Side-chain substitutions in a minibinder against a phage integrase SAM-like domain

The starting design is a 68-residue minibinder that lays two helices across a mostly helical surface of its target, a phage integrase SAM-like domain-containing protein from Lysinibacillus. All structures and effects on binding described here are computed predictions, with no laboratory measurement behind them.

Target sequence: MTLHDYLDFWMKEYVDLKLEPNTYYNYESTIRNHIAPHLGKYKVKSLTPHVTQQFINLKTREGYARQSLSIIIGILSKALNHAVYPYKYIKENPIHYVELMKDKKRKPTREELKIQPKDI

Starting binder sequence: MKEIIETISDILDDMLEILKEMNGDVGRSIQAGDTATAERQWAAYDAVAAPLFRLNNLHQELKRLAAQ

Predicted complex (target, then binder):
């Protein structure tokens, strides 16, 4: 199950049914414009804090404000909490340990990447 | 205009940190098996998040207008 497929399921089964229309449209817009294009092809079980941090770094380079990035990650984190319970697609939320930046972003240093290079 | 934009930014920073903690609380309740608490915490998150996301949208528009 890709993140894109899971988020479509989550929007239909939770957001559309339980939340107000304005909230639905904000979540739908955030998923369509920010989350799905960059992360949607990943399997939900393949999401890691490192992948999510790279996504944050990308959006920061595109000039998005830290508050908007916090909202995007908050929506993703909420959807992934639901993937743990009640939907039980994963055992734990992989982005609970991601530190959201207050000053836009912090790119991993070369030393931090030395153990697991991602450019290859 | 600049001072108003900065004040809204500070409020957003504080409230978004609270939302981050509320997401973390939900995760901890799920891991503890306390699903009734997790569901109540989701409802609380949703009640705070909706107006805060609207405030962020307004903040972005104010910054855009100020840059014209």
């Amino acid at each position: 199950m890709t993140l894109h497929d899971y988020l479509d399921f989550w929007m239909k089964e939770y957001v559309d049914l339980k939340l107000e229309p304005n909230t639905y449209y904000n979540y739908e817009s955030t998923i369509r414009n920010h989350i799905a294009p960059h992360l949607g092809k990943y399997k939900v079980k393949s999401l890691t804090p490192h992948v999510t941090q790279q996504f944050i770094n990308l959006k920061t380079r595109e000039g998005y404000a830290r508050q908007s990035l916090s909202i995007i990650i908050g929506i993703l984190s909420k959807a992934l909490n639901h993937a743990v319970y009640p939907y039980k697609y994963i055992k734990e939320n992989p982005i609970h340990y991601v530190e959201l930046m207050k000053d836009k972003k912090r790119k991993p240093t070369r030393e931090e990447l030395k153990i697991q290079p991602k450019d290859i | 205009m600049k001072e108003i934009i900065e004040t809204i930014s500070d409020i957003l920073d504080d409230m978004l940190e609270i939302l981050k903690e509320m997401n973390g609380d939900v995760g901890r309740s799920i891991q503890a098996g306390d699903t009734a608490t997790a569901e109540r915490q989701w409802a609380a998150y949703d009640a705070v998040a909706a107006p805060l996301f609207r405030l962020n949208n307004l903040h972005q528009e104010l910054k855009r207008l100020a840059a014209q």

On the binder's first helix, Ser9 and Asp13 make polar contacts with target Arg66 and Gln67, Leu16 rests against target Gln67, Ser70 and Ile71, and Ile30 covers target Asn81, Val84 and Tyr85. On the second, Trp42 lies against target His82 and Tyr85, Asp46 pairs with target Lys78, and Phe53 sits among target Tyr27, Ile71 and Ile75. Every substitution is in the binder, and each step is built on, and compared with, the best design so far.

Step 1 combines Ser9Glu, Asp46Ser and Gln60Ser, and predicted affinity is much lower. Asp46 has a salt bridge to target Lys78, a hydrogen bond to target Tyr14 and contact with target Leu19, whereas serine offers only a hydrogen bond to the lysine. Glu9 also loses the bonds to target Arg66 and Gln67, while position 60 is peripheral either way.

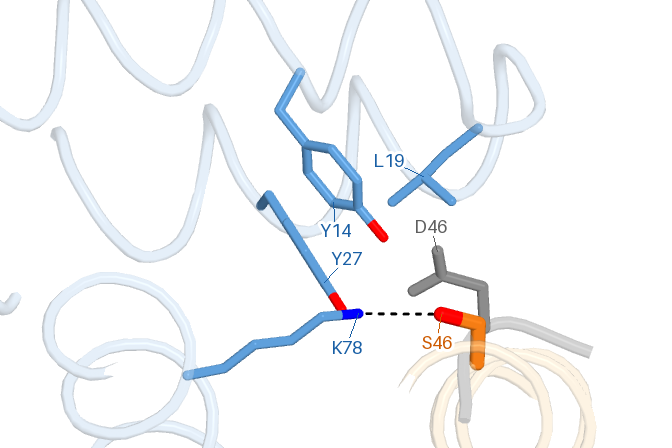
Asp46Ser near target Tyr14, Leu19 and Lys78, with the old side chain in gray, the new one in orange and target residues in blue. These views use one predicted model apiece and draw its polar contacts as dashes; a bond that most other predictions lack is treated as absent in the text.

Step 2 makes Asp46Ala alone, and computed binding goes down sharply. Alanine only grazes target Leu19 and Lys78 and cannot bond to target Tyr14. This suggests that the carboxylate, which can both balance a positive charge and accept a hydrogen bond, is an anchor of the interface.

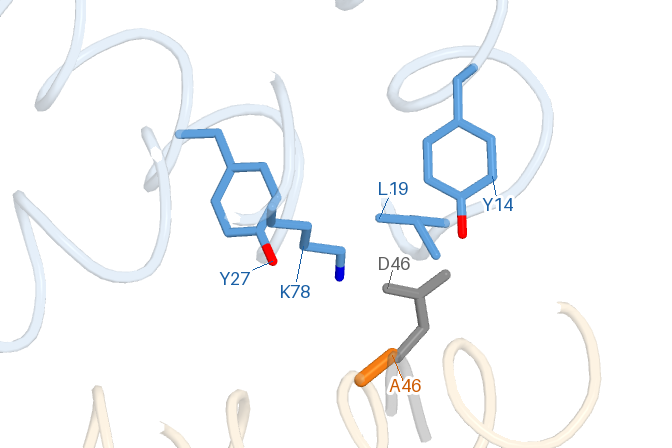
Asp46Ala with target Tyr14, Leu19, Tyr27 and Lys78.

Step 3, Ile30Gln, leaves predicted affinity about the same. Glutamine gives up target Asn81 and Val84 but stays against target Tyr85 and bonds to its backbone. The binder shifts, and its Asn23 gains hydrogen bonds to target Ser77 and Asn81, which may offset the lost packing.

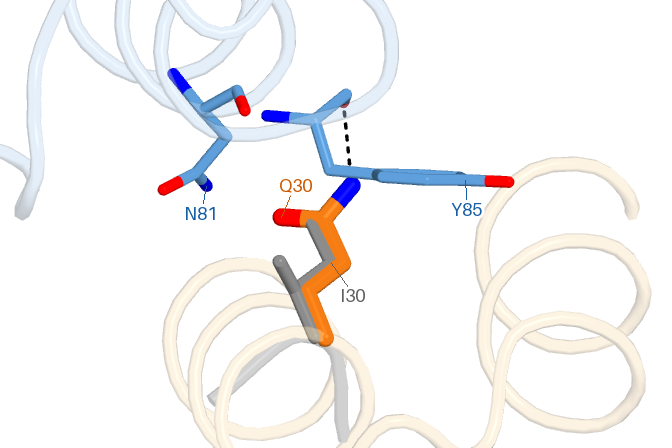
Ile30Gln near target Asn81 and Tyr85, with the old binder laid onto the new pose.

Step 4 pairs Ile30Ala with Gln31Lys and is expected to reduce affinity. The short alanine reaches only target Tyr85, and Lys31 lacks the glutamine's hydrogen bond to the backbone of target Lys91. Either change could loosen this end of the first helix.

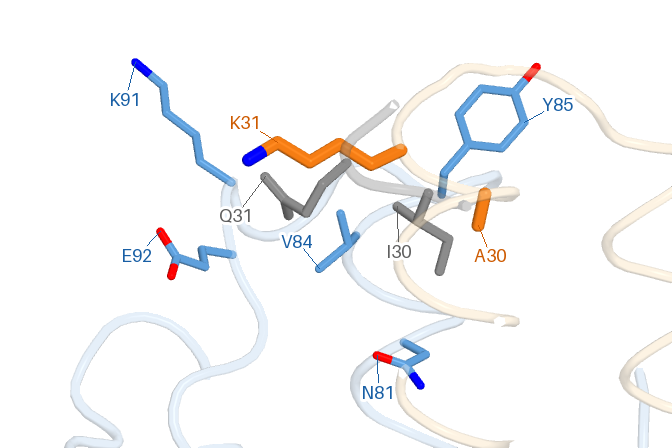
Ile30Ala and Gln31Lys with target Val84, Tyr85 and Lys91.

Step 5, Trp42Gln, is expected to enhance affinity. Like tryptophan, glutamine touches and hydrogen-bonds to target His82, but it trades contact with target Tyr85 for a hydrogen bond to target Lys78. A flexible amide may suit these polar neighbors better than a bulky ring. This variant replaces the start as the best design so far.

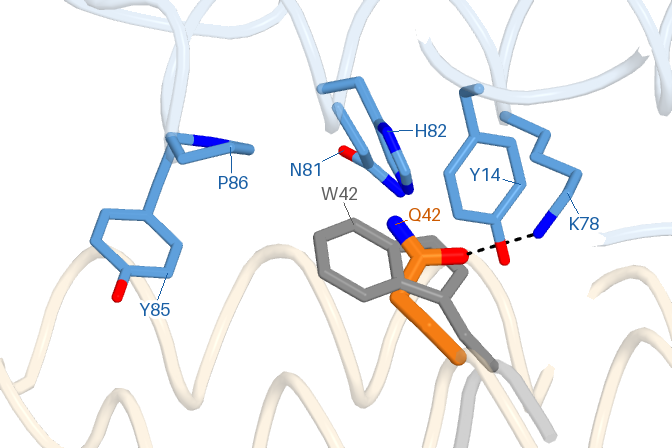
Trp42Gln with target Lys78, His82 and Tyr85.

Step 6 brings Lys20Arg, Val26Ile and Ala50Asn together for a predicted gain. Where alanine hardly reaches target Thr23, Asn50 hydrogen-bonds to it and to the backbone of target Glu20. Ile26 stays against target Asn81, and Arg20 loses the lysine's contact with target Tyr97. The new bonds are a plausible cause, though no substitution is isolated. All three are carried forward.

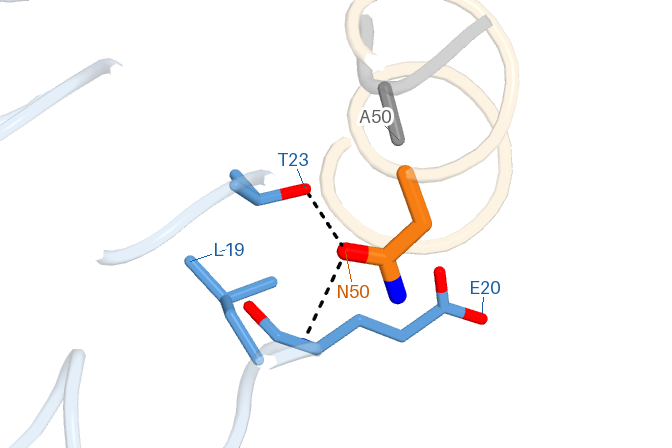
Ala50Asn with target Leu19, Glu20 and Thr23.

Step 7, with Asp10Trp, Asp13Ser and Asn23Thr, is computed to be unfavorable. Ser13 loses the hydrogen bond to target Gln67, and Thr23 exchanges a bond to the backbone of target Gly74 for one to target Ser77. Trp10 newly reaches target Lys107 and Pro108, apparently without making up the difference.

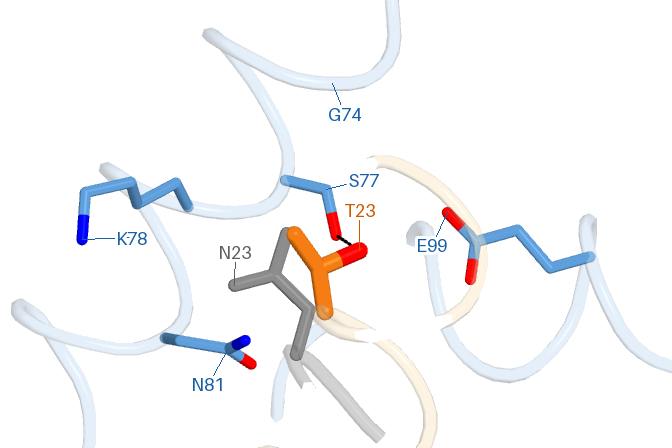
Asn23Thr with target Gly74, Ser77, Lys78 and Asn81.

Step 8 introduces Gln42Leu and Asp46Met, and the predicted loss is large. The binder cannot be placed reliably, so its new contacts are unknown. Neither hydrophobic side chain could reproduce the polar bonds to target His82, Tyr14 and Lys78, and step 2 suggests that removing Asp46 could be enough to explain the result.

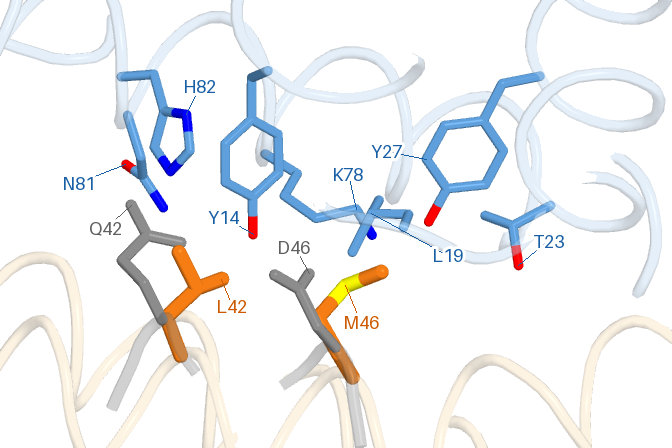
Gln42Leu and Asp46Met with target Tyr14, Lys78 and His82.

In step 9, Leu16Tyr and Ile30Gln send computed binding far down. Tyr16 retains target Ser70 but loses target Gln67 and Ile71, Gln30 loses target Tyr85, and the binder moves. Because Ile30Gln is neutral in step 3, suspicion falls on the larger tyrosine or the combination, although the surrounding sequence now differs.

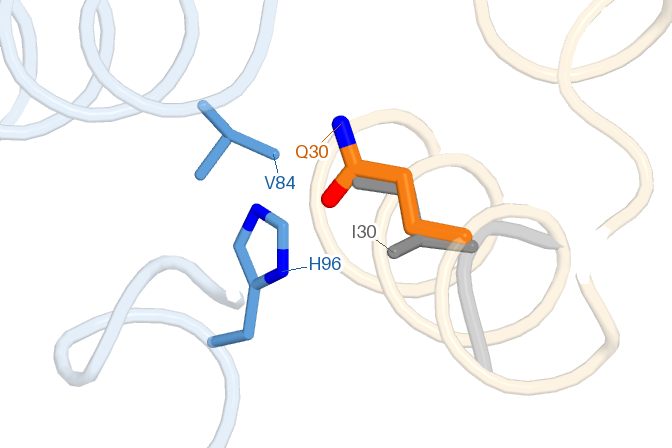
Ile30Gln near target Val84 and His96, with the old binder laid onto the new pose.

Step 10, Asn50Tyr, gives much lower predicted affinity. The hydrogen bonds to target Glu20 and Thr23 disappear, and the ring lies against target Asn22 instead. Binder Asp46 and Phe53 also lose some packing, which suggests that tyrosine is too bulky to let the second helix settle.

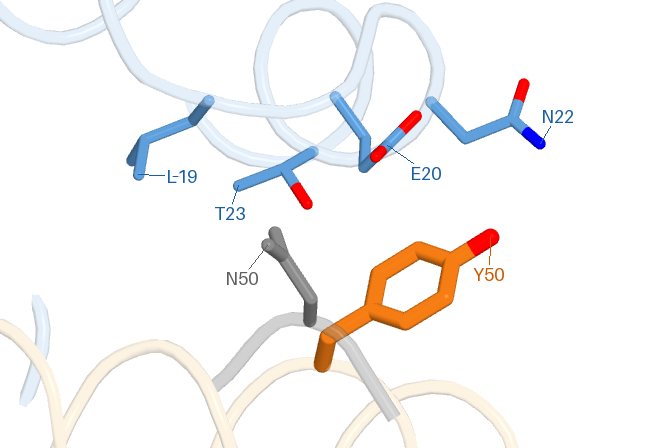
Asn50Tyr with target Glu20, Asn22 and Thr23.

Step 11 combines Leu16Phe, Tyr45Trp and Lys63Asn, and computed binding goes down. Phe16 keeps the leucine's partners, and Trp45 touches target Gly74 as well as Lys78. Asn63, however, gives up a salt bridge to target Asp119, and binder Asn50 loses hold of target Glu20. These losses may outweigh anything the larger rings add.

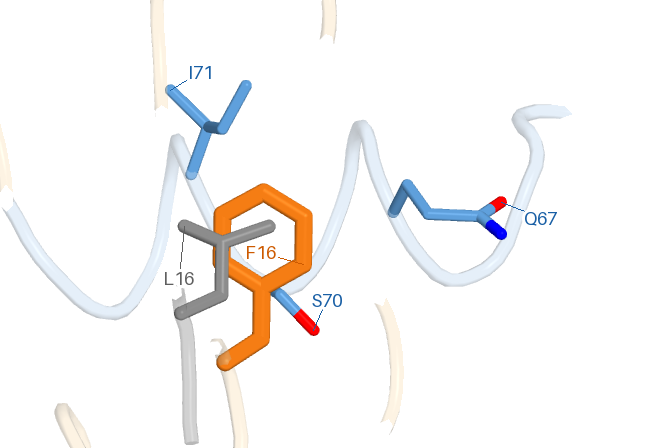
Leu16Phe with target Gln67, Ser70 and Ile71.

Step 12, with Thr35Trp, Asn50His and Lys63His, is computed to be strongly unfavorable. His50 bonds to target Thr23 but no longer to target Glu20, His63 loses the salt bridge to target Asp119, and Trp35 simply keeps the contact with target Tyr85. The binder shifts, possibly another sign that a ring fits poorly at position 50.

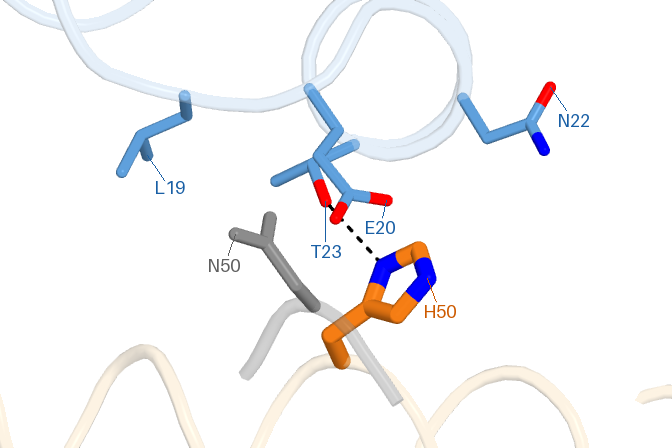
Asn50His with target Glu20, Asn22 and Thr23.

Step 13 makes Ser9Ala, Ile30Ser and Gln31Glu, a large predicted loss. Ala9 drops the hydrogen bonds to target Gln67, and Ser30 loses target Tyr85. In the shifted complex, Glu31 bonds to the backbone of target Asn93 in place of Lys91, but sits near target Glu92, where the like charges probably repel.

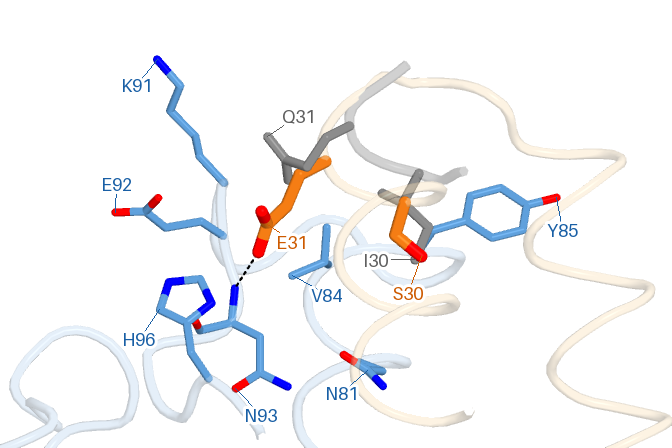
Ile30Ser and Gln31Glu with target Val84, Tyr85, Glu92 and Asn93.

Step 14 pairs Asn50Ala with Leu52Phe, and predicted affinity is higher. Leu52 has no consistent partner, whereas Phe52 reaches target Ile71, a natural hydrophobic match. Ala50 gives up the asparagine's hydrogen bonds but still touches target Glu20. Those bonds thus appear dispensable here, and the new packing may explain the gain, though neither change is tested alone. Both are carried forward.

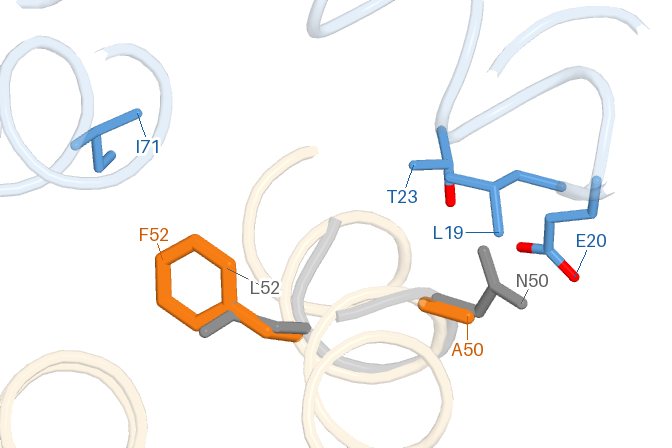
Asn50Ala and Leu52Phe with target Glu20, Thr23 and Ile71.

Step 15, Tyr45Glu with Asn56Tyr, leaves computed binding essentially level. Glu45 lies along target Lys78 as tyrosine does, and Tyr56 engages target Ile71 and Ile120, where asparagine makes little contact. Losses elsewhere, including that between binder Phe53 and target Ile75, may cancel the additions. Neither substitution is kept.

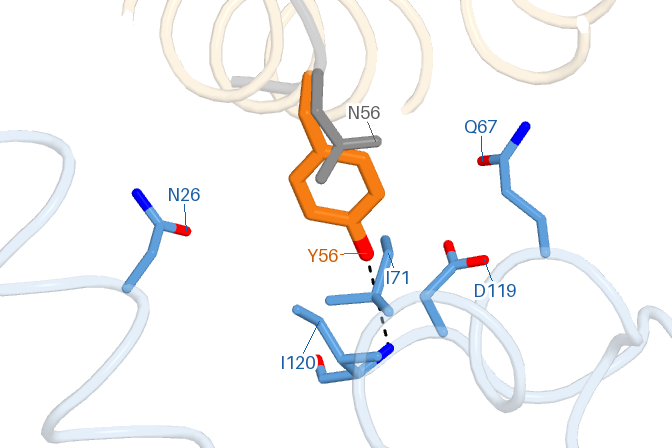
Asn56Tyr with target Gln67, Ile71 and Ile120.

Step 16 combines Ser9Asn, Ile26Val and Tyr45Glu, with no clear change in predicted affinity. Asn9 still hydrogen-bonds to target Gln67, Val26 still meets target Asn81, and Glu45 stays against target Lys78. Each replacement seems to preserve its position's main role, and the best design so far is unchanged.

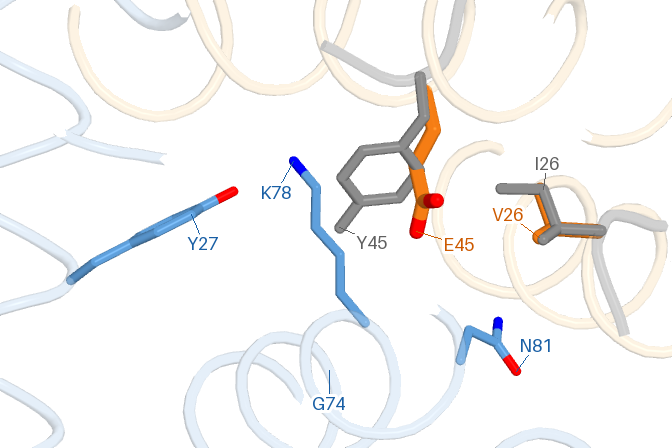
Ile26Val and Tyr45Glu with target Gly74, Lys78 and Asn81.

Step 17, with Ile30Phe, Glu39Asp and Arg54Pro, is expected to reduce affinity. Phe30 retains target Val84 and Tyr85, but the shorter Asp39 loses the hydrogen bond to that tyrosine. Pro54 removes a salt bridge to target Glu20 and may also strain the second helix, since proline lacks a backbone amide hydrogen.

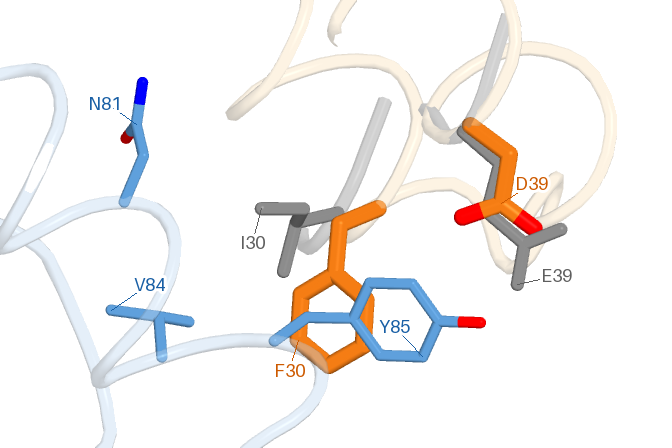
Ile30Phe and Glu39Asp with target Asn81, Val84 and Tyr85.

Step 18 introduces Arg20Gln, Ile30Glu and Tyr45Lys, and computed binding goes down steeply. The binder adopts a different placement: Glu30 leaves target Val84 and Tyr85, Lys45 leaves target Lys78, and the formerly peripheral position 20 meets target Tyr27 and Ile71. A charge on a hydrophobic patch and a lysine facing another lysine could each disfavor the original arrangement.

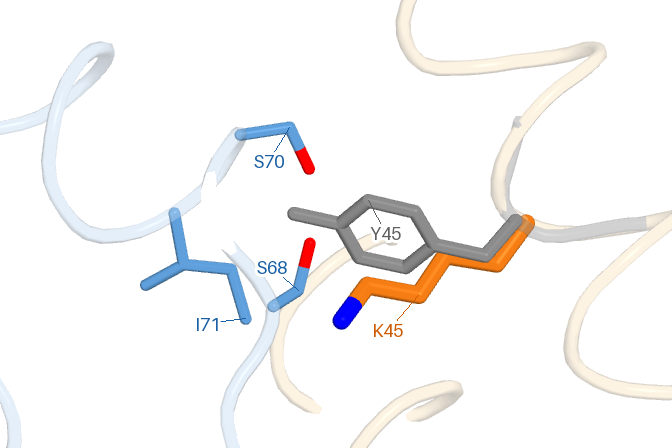
Tyr45Lys near target Ser68, Ser70 and Ile71, with the old binder laid onto the new pose.

Step 19, Ile30Leu, is computed to be neutral and is not kept. Leucine covers target Val84 and Tyr85 as isoleucine does, suggesting that the branching of this side chain matters little.

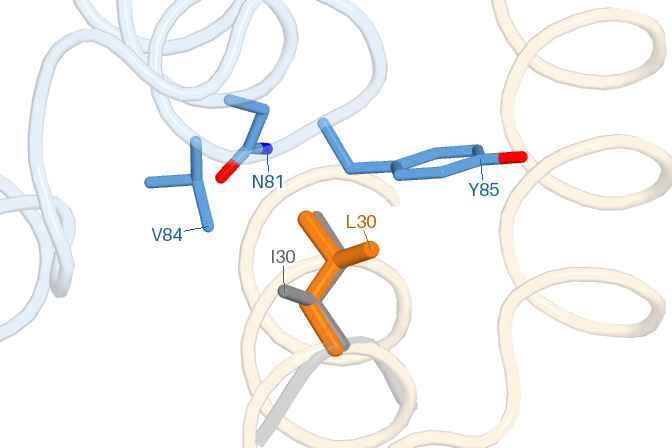
Ile30Leu with target Asn81, Val84 and Tyr85.

The best design overall comes from step 14, with a predicted affinity far above that of the start and a confidently modelled interface. It carries Lys20Arg, Val26Ile, Trp42Gln and Leu52Phe, and position 50 is back to alanine.

Final binder sequence: MKEIIETISDILDDMLEILREMNGDIGRSIQAGDTATAERQQAAYDAVAAPFFRLNNLHQELKRLAAQ

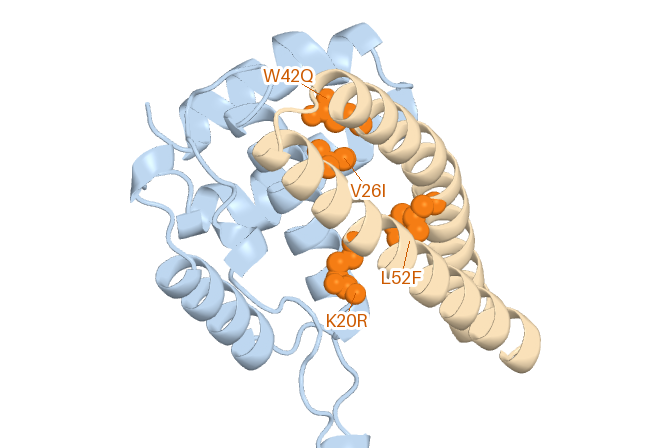
The whole final complex, with the target in pale blue, the binder in pale orange and side chains that differ from the start as orange spheres.

Against this target, the predictions most clearly favor binder Asp46, facing target Tyr14 and Lys78, and glutamine over tryptophan at position 42, beside target His82. The favored design surrounds target Ile71 with hydrophobic binder residues Leu16, Phe52 and Phe53. It also keeps hydrogen bonds from binder Ser9 and Asp13 to target Gln67 and from binder Glu39 to target Tyr85, plus a salt bridge from binder Arg54 to target Glu20, although none of these is tested alone. Binder position 30 accepts isoleucine or leucine, and glutamine in the starting sequence. Position 45 accepts tyrosine or glutamate, and position 50 does best with a compact alanine or asparagine. The predictions argue most firmly against replacing Asp46 or putting a bulky ring at position 50. With less certainty, because the evidence comes from combined substitutions, they also disfavor tyrosine at binder position 16, negative charge at 30 or 31, lysine at 45 and proline at 54.